# Fitting a nanobody to a Vibrio UPF0231 protein

How can a nanobody's loops satisfy a surface that mixes oily side chains, charged groups and exposed backbone? Burying nonpolar atoms is generally favorable, but polar groups stripped of water need new partners. This site on the Vibrio UPF0231 protein DLR70_12980 poses that problem.

Target sequence: MEFEFIKNTLLGEYAVRCNMEHQIVGRWLQEEIGQDLDKLNQVLVLIDKAEQSPAQEFLWTGREISLLVQGDEITVQDNALAYESEHELETDFALYDSESIAACGREDFVALLTQWQSFIQNQGRL

Starting nanobody: EVQLVESGGGVVQPGGSLRLSCAASGFTLGDYYVYWYRQAAGIERELIASISLPRIIRYVDSVKGRFTISRDNSENTMYLQMNSLRAEDTGLYYCAAQKSGTITVINNPDYWGQGTLVTVSS

Backbone model:
């Protein structure tokens, strides 16, 4: 997973861009966490709990994008991806792509979050 | 009062199909994570299918491709479509519901149905 952090000095806004396979991860970090370091810490604590309880599955529910955490895997998913099917047996074709769902390993996701934290605390300088 | 009521259990031959229903009252099912469990005689109750918010659907390997969990929010009801039934699918089937939150430990229901019996026999 590759990523780039950007500060828009005119608007004082921070942005995240990820590689094509992880676009939703960047969206999640930018839109669901942003500069809220308390939420970021909640997620880091959750990831640590999941590592210590690998049989247990944890859900962090965002406004539009959520995390599913089990063991060493984090799945980032757009809340709209799950569909309501009137005909369940014929709707196996969920519309997935890297803009709607992505998976990554715990170590990569923690590195993303800790580097984001440093970036924000350094006022966008790194 | 919160209540979950299963129906649709019965006796079916191997290879047959059955559709279980679970009607919810006292709460809006769409705001809850929903589960189906089964319990064979002498065995612990097992989770076999789930829908969580944001509607993440999961199945245990033994039922993948044969069972389909679904939810109809307009009828406040969840379903389990069971196809290609086998003798080992015999058991008591429970629906369950769990309150959603910002952080949720999955597979921890708050409410349970009474169960509906499914018997697969030749």
């Amino acid at each position: 997973m590759e990523f780039e952090f950007i500060k828009n000095t005119l608007l004082g806004e921070y942005a995240v861009r990820c590689n094509m396979e992880h676009q939703i991860v960047g969206r999640w970090l930018q839109e669901e966490i942003g500069q809220d370091l308390d939420k970021l810490n909640q997620v880091l604590v959750l990831i640590d709990k999941a590592e210590q309880s690998p049989a247990q599955e944890f859900l962090w529910t965002g406004r539009e994008i959520s995390l599913l955490v089990q063991g060493d895997e984090i799945t980032v998913q757009d809340n709209a991806l799950a569909y309501e099917s009137e005909h369940e047996l014929e709707t196996d074709f969920a519309l997935y792509d890297s803009e709607s769902i992505a998976a990554c390993g715990r170590e990569d996701f923690v590195a993303l979050l800790t580097q984001w934290q440093s970036f924000i605390q350094n006022q966008g300088r790194l | 009062e919160v209540q979950l009521v299963e129906s649709g259990g019965g006796v079916v031959q191997p290879g047959g199909s059955l559709r279980l229903s679970c009607a919810a009252s006292g709460f809006t099912l769409g705001d809850y994570y929903v589960y189906w469990y089964r319990q064979a005689a002498g065995i612990e109750r097992e989770l076999i299918a789930s829908i969580s918010l944001p509607r993440i659907i999961r199945y245990v390997d033994s039922v993948k491709g044969r069972f389909t969990i679904s939810r109809d929010n307009s009828e406040n009801t969840m379903y389990l479509q069971m196809n290609s039934l086998r003798a080992e699918d015999t058991g008591l089937y429970y629906c369950a519901a769990q309150k959603s939150g910002t952080i949720t430990v999955i597979n921890n229901p708050d409410y349970w149905g009474q169960g509906t019996l499914v018997t697969v026999s030749s």

All structures here are computed models of the complex, and all outcomes are predictions drawn from them, not measurements. Numbering is sequential along each chain and follows no antibody scheme. Substitutions are always in the binder, and each design is made from and compared with the working design, the best so far.

## CDR1 and CDR3 beside target L59

Problem: Binder Y33 rests against target L59 and hydrogen-bonds to target T61. What follows from Y to V at position 33?

Solution: Predicted affinity is far higher, and this becomes the working design. V33 makes no lasting target contact, and the nanobody repositions. The gain may come from that new placement, since the lost contacts do not explain it.

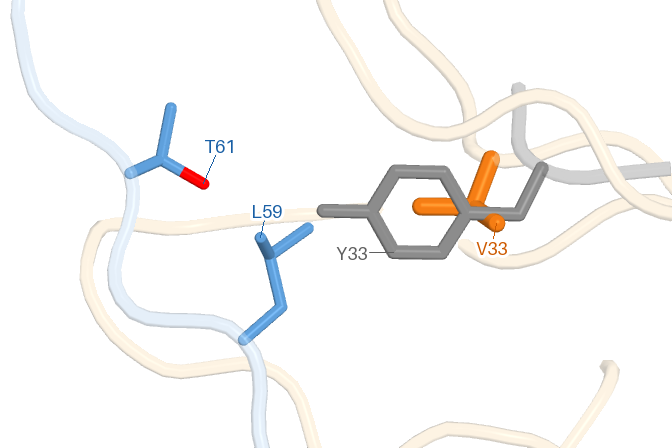
Y to V at position 33 near target L59 and T61, with the old side chain gray, the new one orange and target residues blue. In every panel, a dashed line is a polar contact in that particular model; some don't hold up in repeat predictions, and the text doesn't count them.

Problem: Binder T104 shares a backbone hydrogen bond with target L59. How does T to V at position 104 fare?

Solution: It scores below the working design, so T104 stays. The backbone bond survives, although the binder shifts. Valine replaces a hydroxyl with a methyl group, which suggests that this position prefers some polarity.

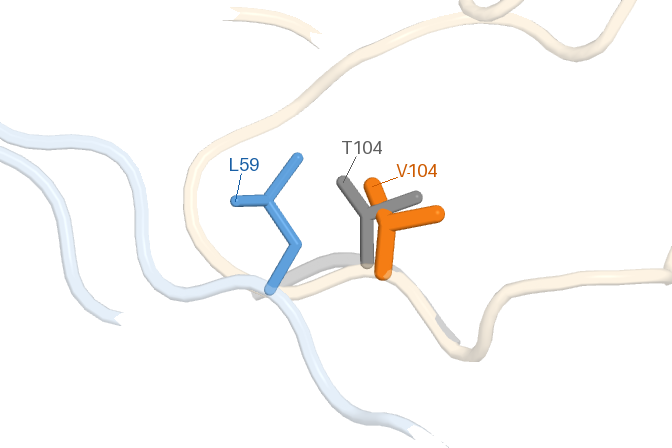
T to V at position 104, beside target L59.

## CDR2 and the face around target L68

Problem: Binder P54 contacts target N79, and binder I57 contacts target Y83. Binder R58 lies against target L68 and forms a salt bridge with target E57. What happens with P to G at position 54, I to L at position 57 and R to Y at position 58?

Solution: The design is far less likely to bind, by the model, and is dropped. No reliable placement emerges. Tyrosine cannot supply the salt bridge and glycine may loosen the loop, but the effects are not separated.

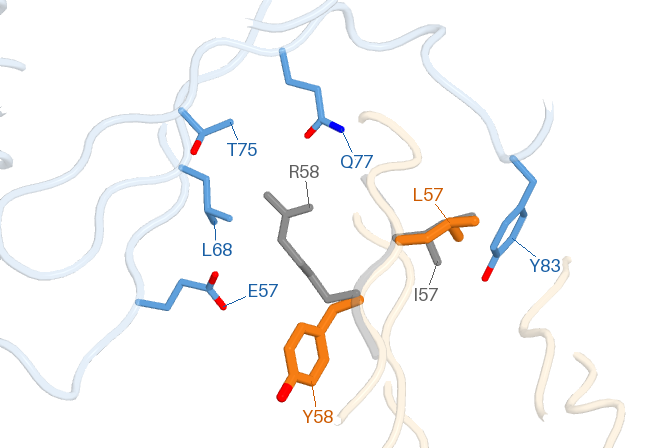
R to Y at position 58 and I to L at position 57, overlaid on the earlier design's pose near target E57, L68 and Y83.

Problem: Binder R58 pairs with target E57 and touches L68. Binder T102 touches target W60 and bonds to the T61 backbone, while binder D110 has no stable contact. What of R to K at position 58, T to N at position 102 and D to P at position 110?

Solution: These are expected to hurt greatly, and none is kept. The model cannot place the binder with confidence. Lysine's shorter reach, the loss of threonine's methyl group or a proline constraint on CDR3 could each contribute.

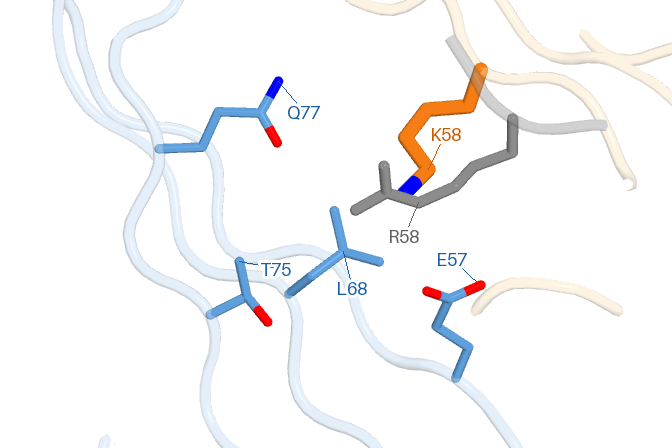
R to K at position 58, near target E57, L68 and Q77.

Problem: Binder V33 has no steady partner, binder S52 grazes target L59, and binder I56 contacts target Q77. How do V to Y at position 33, S to V at position 52 and I to L at position 56 fare?

Solution: The design scores above the working design and replaces it. Y33 again meets target L59, V52 only brushes that residue, and L56 settles against target L68. Binder I103 loses its contact with target Q42. Leucine against leucine is a plausible hydrophobic gain, though no substitution earns the credit alone. Evidently tyrosine at position 33 is acceptable in this setting.

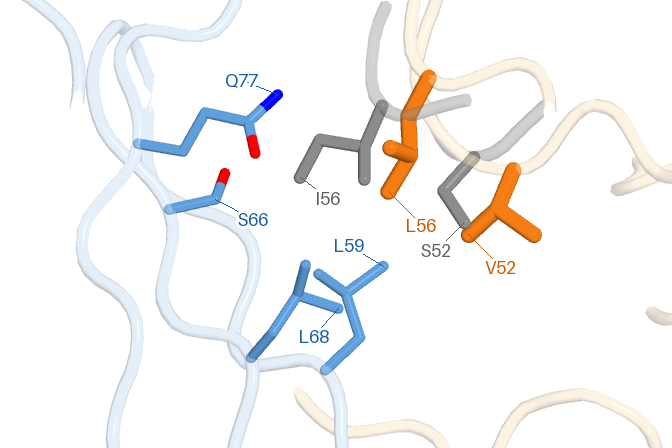
I to L at position 56 and S to V at position 52, near target L59, L68 and Q77.

Problem: Binder Y33 and L53 both lean on target L59, and L53 also reaches target S66. What do Y to R at position 33 and L to F at position 53 do?

Solution: Predicted affinity is far lower, so both are discarded. No dependable complex emerges. A charge beside target L59, or a bulky ring in place of leucine, may disrupt the fit.

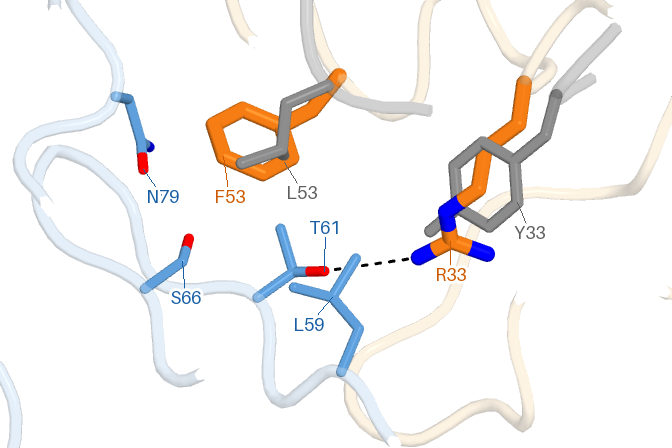
L to F at position 53 and Y to R at position 33, near target L59, T61 and S66.

## The strand around target W60 and its neighbors

Problem: The backbone of binder G101 hydrogen-bonds to target T61, and binder V105 sits against target Q56 and F58. What results from G to S at position 101 and V to G at position 105?

Solution: The pair is predicted to be very harmful and is not retained. S101 only skims target T61, and G105 hardly meets target Q56, E57 and F58, although binder I106 gains a backbone hydrogen bond to target Q56. Losing both the T61 bond and valine's packing probably outweighs that addition.

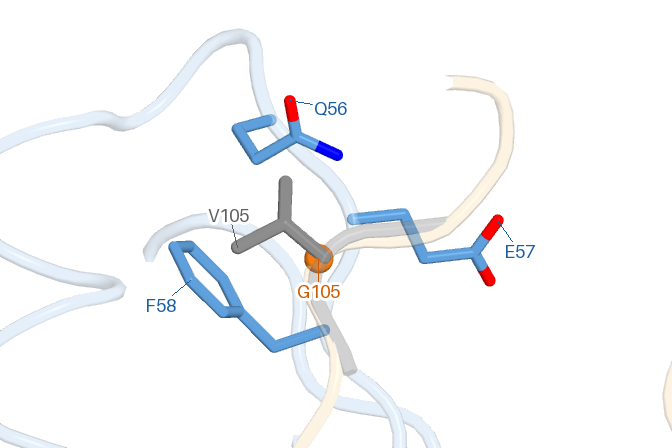
V to G at position 105, beside target Q56, E57 and F58.

Problem: Binder L56 contacts target L68, and binder R58 pairs with target E57. Binder T102 meets target W60 and the T61 backbone. What follows from L to I at position 56, R to K at position 58 and T to N at position 102?

Solution: This scores far below the working design, which stands. The salt bridge and backbone bond persist, but I56 meets target Q77 instead of L68, and N102 no longer rests on target W60. Poorer nonpolar packing is a likely cause.

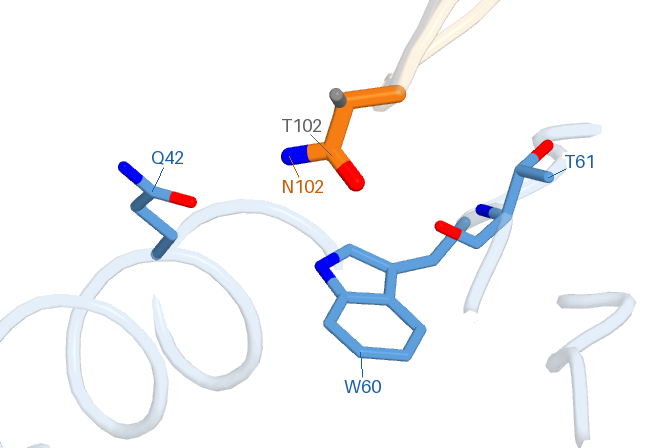
T to N at position 102, near target Q42, W60 and T61.

Problem: Binder I103 lies against target L46 and W60, and binder T104 pairs backbones with target L59. What happens with I to M at position 103 and T to R at position 104?

Solution: The pair is expected to help, and both enter the working design. M103 reaches target Q42 as well as L46 and W60, while R104 keeps the backbone bond. Methionine's longer, flexible chain may fit better between helix and strand, and arginine agrees with a polar preference at position 104.

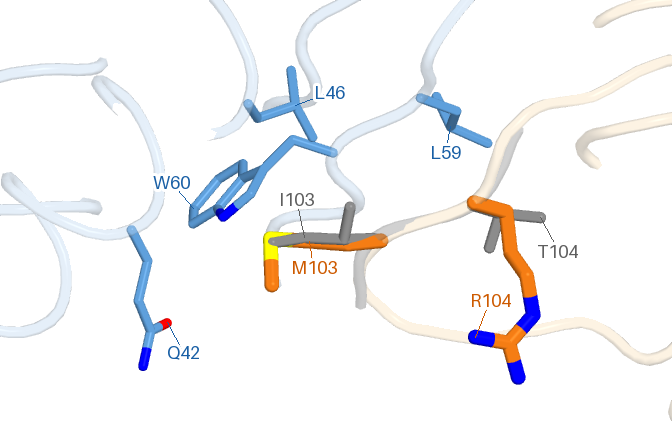
I to M at position 103 and T to R at position 104, near target Q42, L46, L59 and W60.

## From the target Y83 loop to the helix

Problem: Binder I57 now only grazes target Y83, and binder T102 bonds to the backbone of target T61. How do I to W at position 57 and T to F at position 102 fare?

Solution: Predicted affinity is lower, and neither is kept. F102 retains the bond and leans on target W60, while W57 merely brushes target Y83, E84 and S85. Binder L53 gains target S66, but binder L56 loses target L68. The larger rings may disturb the fit more than they add to it.

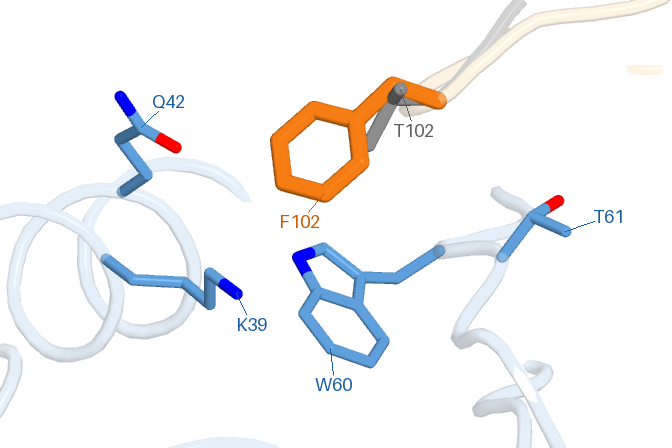
T to F at position 102, near target K39, Q42, W60 and T61.

Problem: Binder R55 lies along target A80 and A82 and shares a backbone hydrogen bond with target Y83. What does R to K at position 55 do?

Solution: It is predicted to be harmless but no real improvement, so R55 stays. K55 preserves those contacts and adds target L81. Either long side chain seems able to cover this loop.

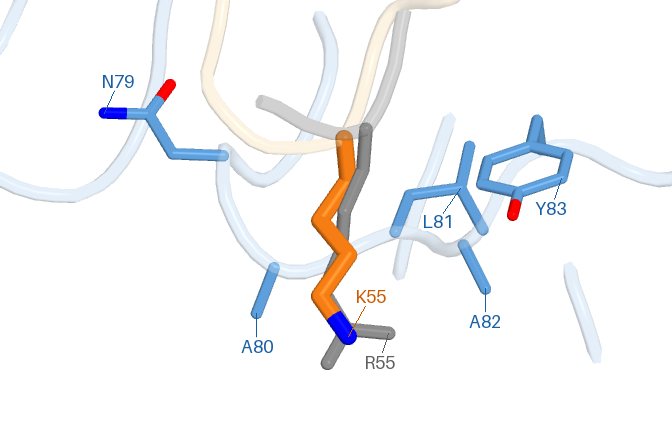
R to K at position 55, beside target A80, L81, A82 and Y83.

Problem: Binder V52 skims target L59, binder L56 meets target L68, and binder M103 spans target Q42, L46 and W60. What of V to S at position 52, L to I at position 56 and M to I at position 103?

Solution: By the model, this design is far less likely to bind, and it is set aside. S52 has no stable contact, I56 touches target L68 and Q77, and I103 keeps only target W60. Binder R55 also loses target A80. Reduced contact with the helix may matter, but its share is uncertain.

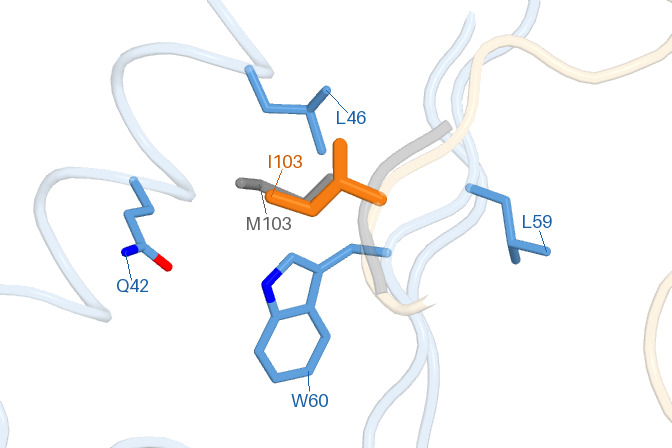
M to I at position 103, near target Q42, L46 and W60.

Problem: Binder I57 lightly touches target Y83, as binder N107 does target E57. What results from I to L at position 57 and N to Q at position 107?

Solution: The design scores about level with the working design, which is retained. L57 brushes target Y83 and E84, and Q107 still grazes target E57. Binder L53 gains target S66 while binder L56 loses target L68, so that exchange need not be costly. Both substituted positions appear peripheral enough to accept similar residues.

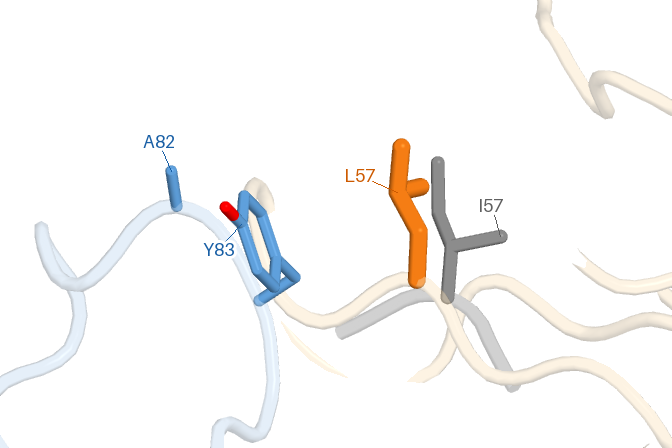
I to L at position 57, beside target A82 and Y83.

## CDR3 and its surroundings

Problem: Binder Q98 and S100 make no lasting target contact, and binder R104 bonds to the backbone of target L59. What follows from Q to E at position 98, S to P at position 100 and R to T at position 104?

Solution: Together they are predicted to be strongly harmful, and all are dropped. T104 keeps the bond, and E98 and P100 gain no partners, so the contacts do not explain the result. Altered loop shape or charge might.

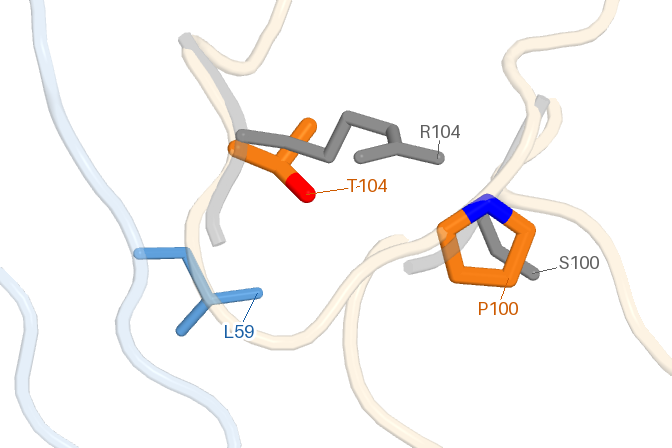
R to T at position 104 and S to P at position 100, with target L59.

Problem: Binder L56 contacts target L68, and binder T102 pairs backbones with target T61. Binder I106 bonds to the backbone of target E57 and rests on E57 and L59. How do L to W at position 56, T to L at position 102 and I to F at position 106 fare?

Solution: The design scores far below the working design and is discarded. The model finds no trustworthy arrangement. All three side chains grow, so crowding is plausible, though it cannot be assigned to one position.

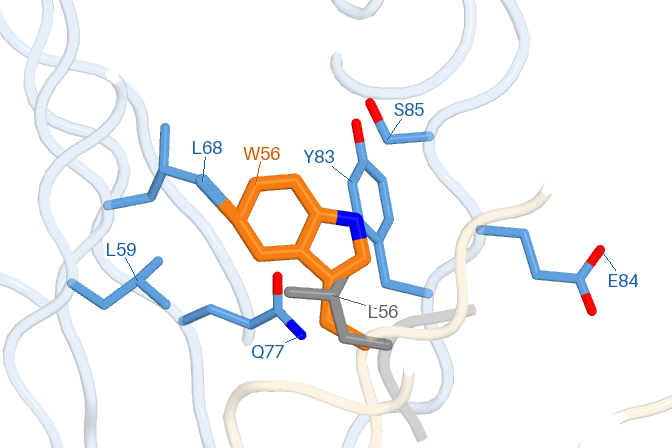
L to W at position 56, near target L59, L68, Q77 and Y83.

Problem: Binder R104 pairs backbones with target L59, while binder D110 has no steady partner. What happens with R to T at position 104 and D to E at position 110?

Solution: The pair is expected to hurt, so the working design stands. T104 keeps the bond, E110 remains unengaged, and binder L53 gains target S66. These contacts offer no clear cause. Both designs that remove R104 fall behind, hinting that its charge or length helps, but neither isolates it.

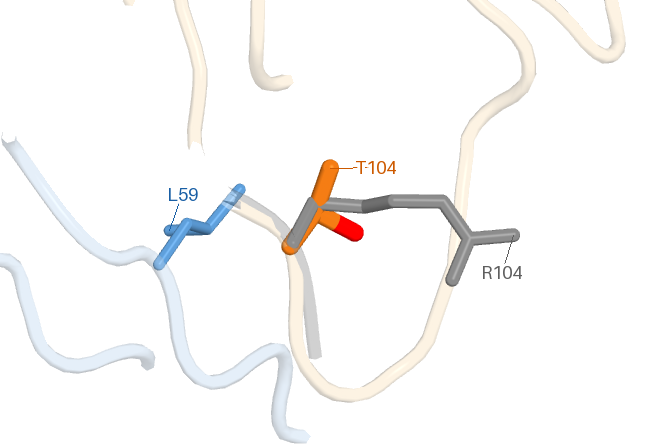
R to T at position 104, beside target L59.

## The whole interface

The best design carries S to V at position 52, I to L at position 56, I to M at position 103 and T to R at position 104. Its predicted affinity is far higher than the starting nanobody's, and its interface is modelled with confidence.

Best sequence: EVQLVESGGGVVQPGGSLRLSCAASGFTLGDYYVYWYRQAAGIERELIASIVLPRLIRYVDSVKGRFTISRDNSENTMYLQMNSLRAEDTGLYYCAAQKSGTMRVINNPDYWGQGTLVTVSS

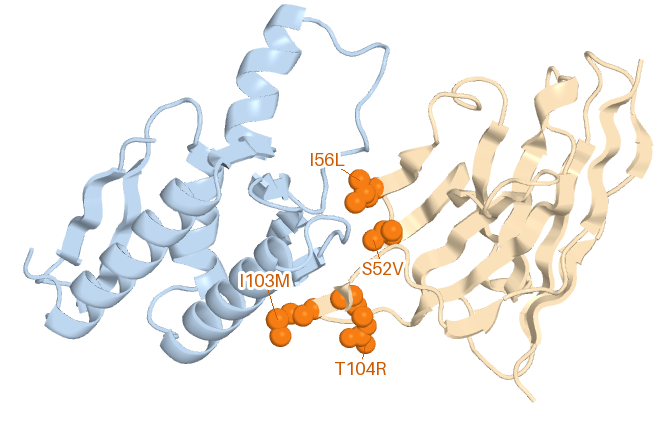
The whole complex, with the target pale blue, the binder pale orange and side chains that differ from the start as orange spheres.

The predictions favor a CDR3 that runs along the target strand, with backbone hydrogen bonds from binder G101 and T102 to target T61, binder R104 to target L59, and binder I106 to target E57. They favor a flexible hydrophobic side chain at binder position 103, reaching target Q42, L46 and W60, and a polar, perhaps positive, one at 104. Branched nonpolar residues at binder positions 105 and 106 cover target Q56 through L59.

In CDR2, the favored arrangement sets leucines at positions 53 and 56 against target L59 and L68, arginine or lysine at 55 along the target loop, and arginine at 58 opposite target E57.

The cautions come mostly from combined substitutions. The predictions favor avoiding added aromatic bulk in CDR2 and CDR3, new prolines in CDR3, replacement of binder G101, T102 or R58, and removal of the side chain at binder position 105.